The target is a VRR-NUC domain-containing protein from a marine sediment metagenome.

Target sequence: MATSKLREKQVEARIVKRAREHGGTAYKFTSPGRRAVPDRILVVPCFDMIPFVEAKRPGEVPTPSQEREHKKLRNAGAVVFVVDTYEKIDWMFEQLCNGACK

Starting nanobody, numbered sequentially along the chain: QVQLQESGGGLVQAGGSLRLSCAASGNVFRIIAGGWYRQAPGKEREFVASITIRGRTNYADSVKGRFTISRDNAKNTVYLQMNSLKPEDTAVYYCAVIADERDNTGVAAGYWGQGTQVTVSS

All structures and binding outcomes here are computational predictions, not experimental measurements.

## Design 1: I98Q/D100E

Benchmarked against the starting nanobody, the CDR3 variant I98Q/D100E ranks higher for predicted binding and becomes the parent. Binder I98 lies against target F81, W91 and Q95, whereas Q98 concentrates on Q95, hydrogen-bonding through both side chain and backbone. Target Q95 also exchanges a bond with binder Y37 for one with the A96 backbone. The longer E100 rests against the oppositely charged target R74, which D100 only grazes. Either substitution could supply the gain.

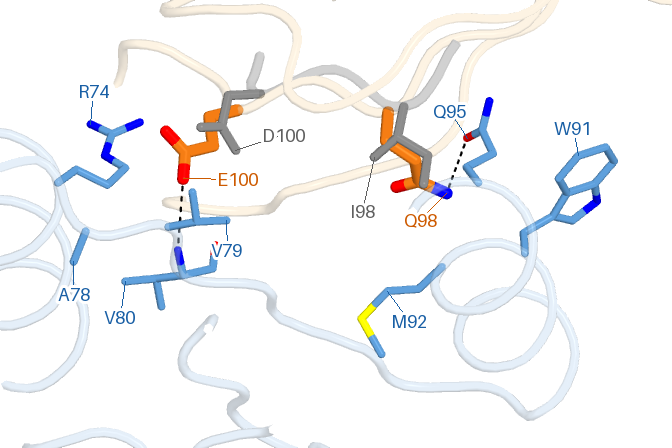
I98Q/D100E near target R74, W91 and Q95, with old side chains gray, new ones orange and target residues blue. Only one of the repeated predictions is pictured each time, with dashes for its possible hydrogen bonds; the text follows the consensus of the predictions, so the two can differ.

## Design 2: R56K

The predicted verdict on R56K is unchanged binding, and the parent stays. At this CDR2 position, lysine, like arginine, contacts target D48 and hydrogen-bonds to the C46 backbone, although a bond to target N98 disappears. Either long, positive side chain appears to suit this acidic loop.

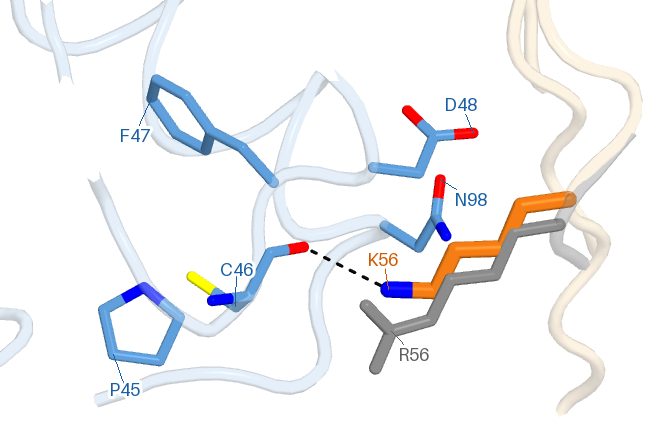
R56K beside target C46, D48 and N98.

## Design 3: T52D/N58R

The computed binding call for T52D/N58R is a large loss, and the pair is dropped. In the parent's CDR2, T52 hydrogen-bonds to target D48, and N58 to the backbone of target N98. The variant cannot be placed reliably, so its contacts are unknown. Repulsion between the new aspartate and target D48 is plausible, but the bulkier R58 may also contribute.

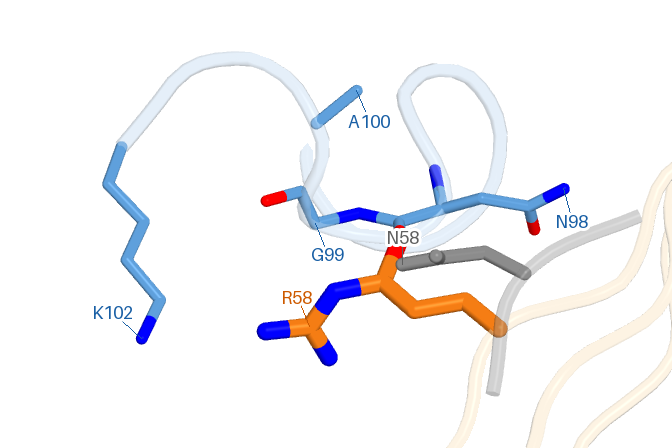
N58R with target N98, G99, A100 and K102.

## Design 4: R30Q/E101Y

Compared with the parent, R30Q/E101Y ranks lower for predicted binding and is not kept. Binder R30 in CDR1 hydrogen-bonds to the backbone of target A78, while E101 in CDR3 has no stable partner on the target. Glutamine may be too short to preserve that bond, but the variant's binding geometry is uncertain and neither substitution is tested alone.

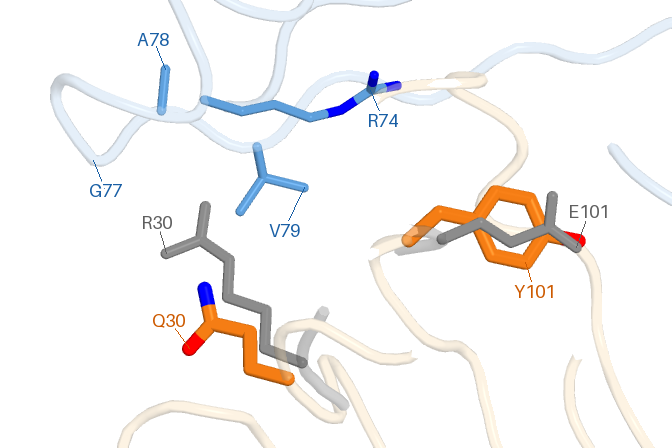
R30Q/E101Y with target R74, A78 and V79.

## Design 5: T105H

For T105H, the verdict is unchanged predicted binding, so threonine remains. Binder T105 in CDR3 only brushes target E67. Histidine hydrogen-bonds to it through backbone and side chain and also meets target V61. These additions may merely repay the cost of removing water from polar groups.

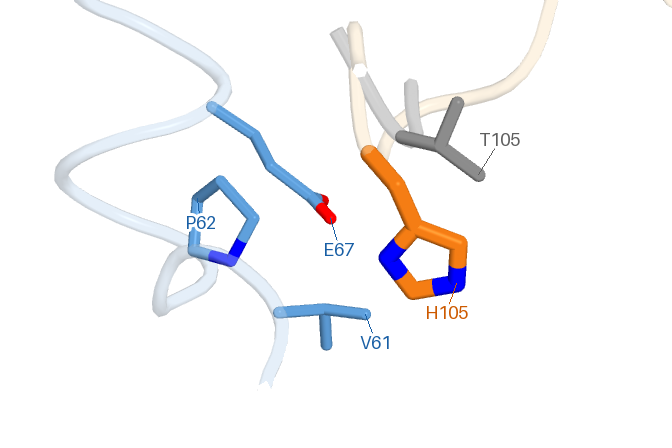
T105H near target V61, P62 and E67.

## Design 6: A33S

The modelled binding call for A33S is no change, and the parent stands. Binder A33 in CDR1 makes marginal contact with target Q95 and L96, and serine adds a hydrogen bond to Q95. Elsewhere, gains and losses may cancel: binder Y37 regains its bond to target Q95 as binder A96 loses its own, and a backbone bond forms to target V80 while some packing on M49 and W91 is lost.

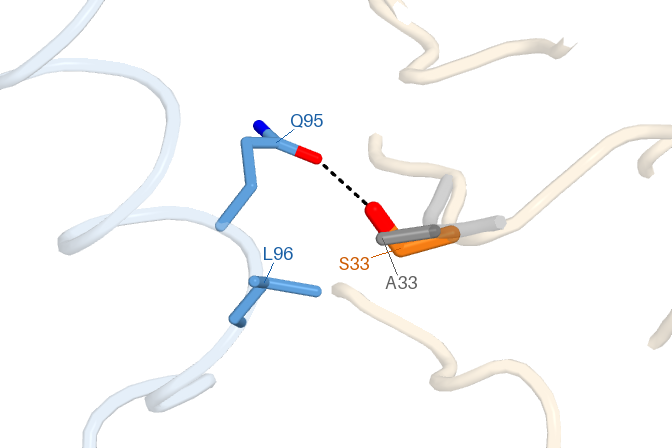
A33S beside target Q95 and L96.

## Design 7: A33V

Benchmarked against the parent, A33V ranks far higher for predicted binding and is carried forward. Valine packs against target Q95, which alanine scarcely reaches. Since serine's hydrogen bond brings no net benefit, the likely advantage is that a branched, nonpolar side chain fills spare room beside the target helix.

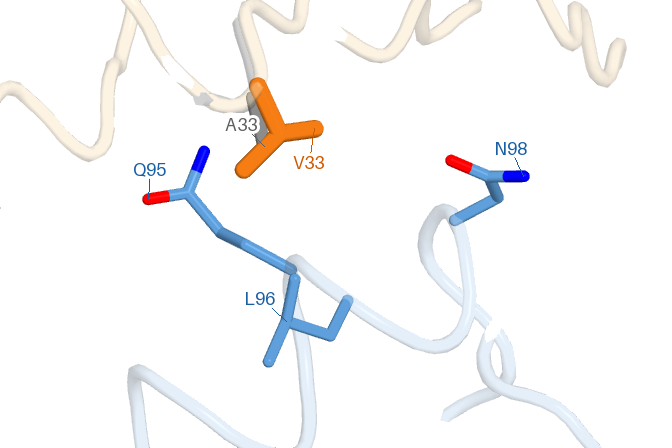
A33V with target Q95, L96 and N98.

## Design 8: Q98I

The predicted verdict on the reversion Q98I is greatly reduced binding, so glutamine stays. Isoleucine keeps contact with target M92 and Q95 and adds F81 and W91, but gives up the side-chain and backbone hydrogen bonds to Q95. Target Q95 also switches from the binder's A96 backbone back to Y37. In this parent, the polar network seems worth more than broader hydrophobic contact.

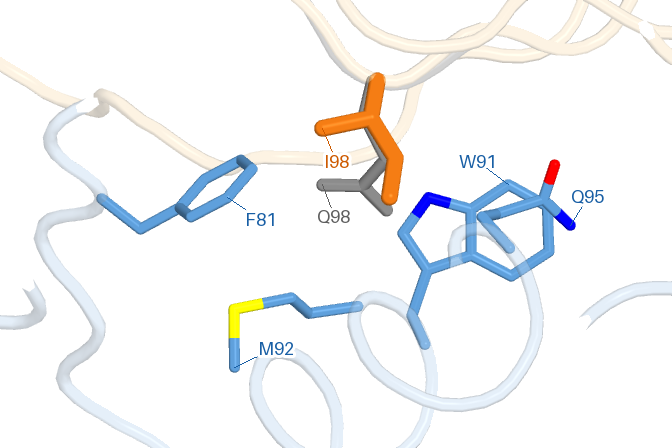
Q98I among target F81, W91, M92 and Q95.

## Design 9: I32V/G106P

The computed binding call for I32V/G106P is a gain, making it the parent. V32 in CDR1 retains isoleucine's hydrophobic partners, target M49, V79 and F81. In CDR3, G106 barely reaches target V82, whereas proline sits against target D84 and may stiffen the loop.

Other contacts shift as well. Binder F29 and E100 gain packing on target R74 and V79, respectively. The binder's V97 backbone bonds to target W91, while its A96 and Q98 backbones release target Q95. This comparison cannot apportion credit between the substitutions.

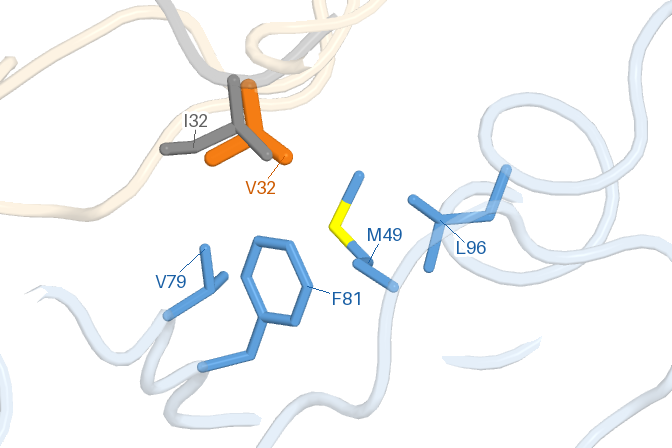
I32V with target M49, V79 and F81.

## Design 10: V97I

Relative to the parent, V97I ranks about equally for predicted binding and is not adopted. Both residues at this CDR3 position bond to target W91 through the backbone, which may explain why a larger side chain matters little. A bond from the binder's V107 backbone to target K88 is lost without evident cost.

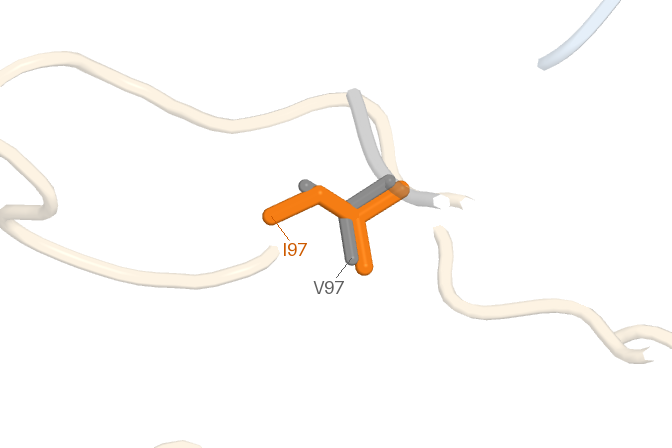
V97I, with no target residue close enough to be drawn.

## Design 11: Y111L

The verdict on Y111L is improved predicted binding, and it joins the parent. Tyrosine at this CDR3 position has no persistent target contact, and leucine only skims target W91. Binder V107 again loses its bond to target K88. The contacts do not explain the gain.

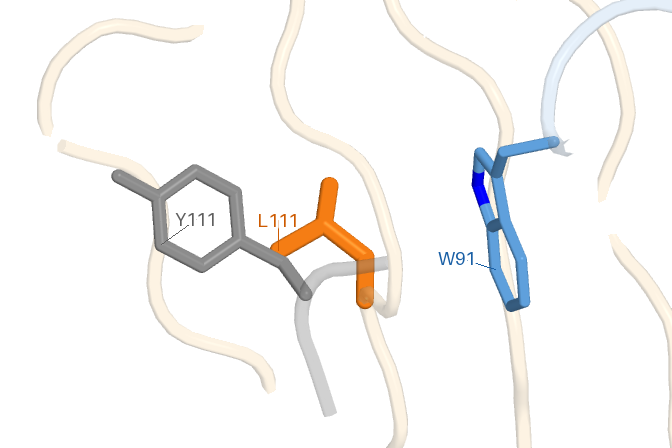
Y111L near target W91.

## Design 12: I53L/A96R

The modelled binding call for I53L/A96R is a loss, and the parent is retained. Either residue at CDR2 position 53 lightly touches target M49 and V79. In CDR3, R96 contacts target W91 as alanine does, but framework W112 loses its packing on that ring. New hydrogen bonds to target W91 and C97 do not compensate. Crowding by arginine is a possible cause, though I53L cannot be excluded.

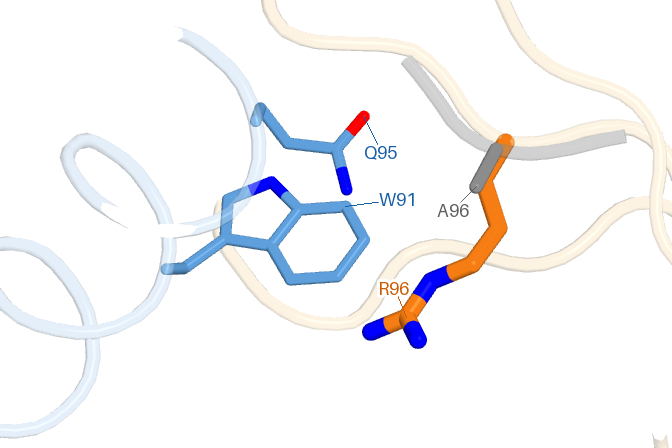
A96R beside target W91 and Q95.

## Design 13: V32I

Benchmarked against the parent, the reversion V32I ranks about the same for predicted binding, and valine stays. Both side chains cover target M49, V79 and F81, although binder N104 loses contact with target P62. This tolerance suggests that G106P drives the gain in design 9, with the caveat that the parent now also carries Y111L.

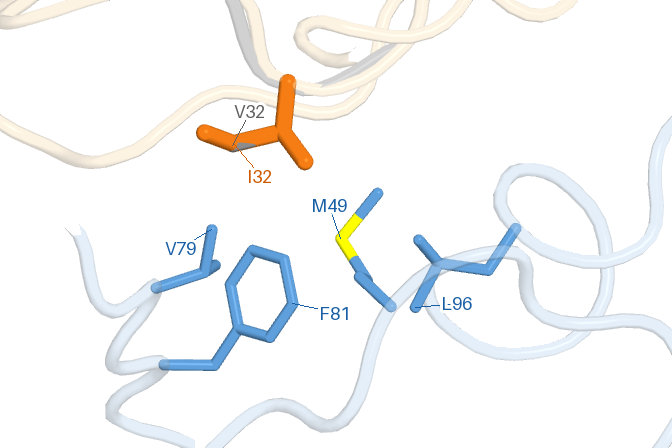
V32I with target M49, V79 and F81.

## Design 14: F29W/R56K

The predicted verdict on F29W/R56K is much weaker binding, and both are discarded. W29 in CDR1 still lies against target R74, and K56 preserves the contacts with target C46 and D48. However, binder V32, V97 and Q98 lose contacts with target M49, W91 and M92, respectively, while new bonds form to target E94 and Q95. Because R56K alone is neutral in an earlier parent, the larger tryptophan is the likelier cause, perhaps by displacing the binder.

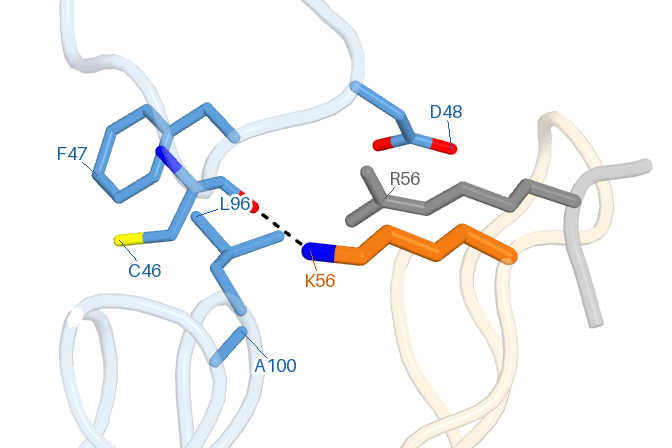
R56K near target C46, F47 and D48.

## Design 15: I53R/G110L

The computed binding call for I53R/G110L is a large loss, leaving the parent in place. Binder I53 lies at the edge of target M49 and V79, and G110 in CDR3 just reaches target W91. No dependable arrangement emerges for the variant. A charge beside the hydrophobic patch, or added bulk in place of a flexible glycine, could be responsible.

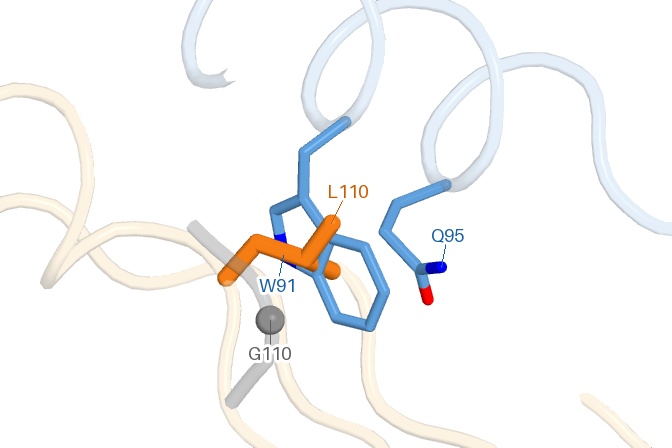
G110L near target W91 and Q95, with the variant overlaid on the parent's pose.

## Design 16: V32I/Q98I

Set against the parent, V32I/Q98I ranks about equally for predicted binding and is not taken forward. Binder I32 keeps valine's partners, and I98 adds target W91 to the contacts with F81, M92 and Q95. Unlike in design 8, the parent's Q98 has no hydrogen bonds to target Q95 to lose, which may explain why isoleucine is now tolerated.

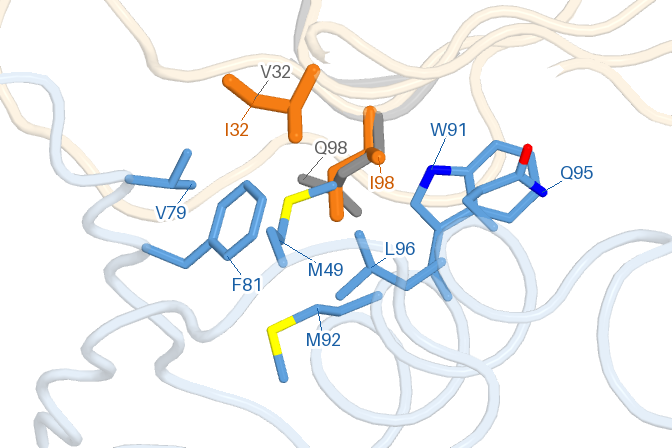
V32I/Q98I with target M49, V79, F81, W91 and Q95.

## Final design and target preferences

The best design overall is design 11, which carries I32V/A33V/I98Q/D100E/G106P/Y111L and ranks far above the start for predicted binding.

Final sequence: QVQLQESGGGLVQAGGSLRLSCAASGNVFRIVVGGWYRQAPGKEREFVASITIRGRTNYADSVKGRFTISRDNAKNTVYLQMNSLKPEDTAVYYCAVQAEERDNTPVAAGLWGQGTQVTVSS

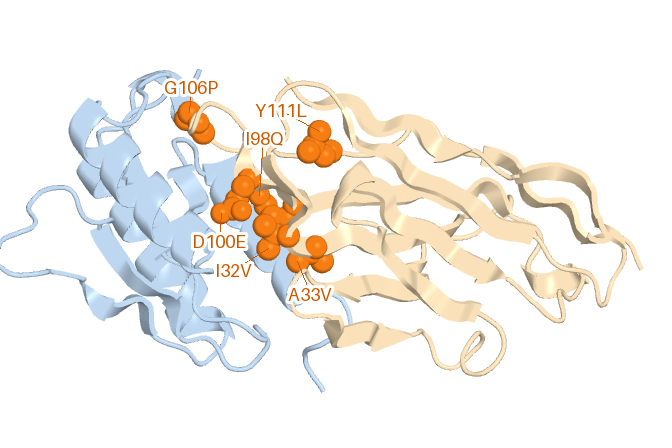
The final complex, with the target pale blue, the binder pale orange and side chains that differ from the start as orange spheres.

The predictions favor compact nonpolar residues in CDR1: valine or isoleucine at binder position 32 against target M49, V79 and F81, and valine rather than alanine or serine at 33 against target Q95 and L96. Glutamine is the safer choice at binder position 98, especially where it hydrogen-bonds to target Q95. Around target W91, the favored binder retains A96, G110 and W112 and carries leucine at 111. It also has E100 in a salt bridge with target R74 and P106 against target V82 and D84, although neither substitution is tested alone.

Polar contacts complete the modelled interface. Binder R30 bonds to the target's A78 backbone, N104 to target H70 and R74, and T52, R54 and a positive residue at 56 to the target's C46–D48 loop. On the evidence of paired substitutions only, the predictions disfavor an acid at binder position 52, loss of R30, arginine at 53, 58 or 96, and added bulk at 29 or 110. Extra hydrogen bonds, as with binder S33 or H105, do not by themselves improve predicted binding.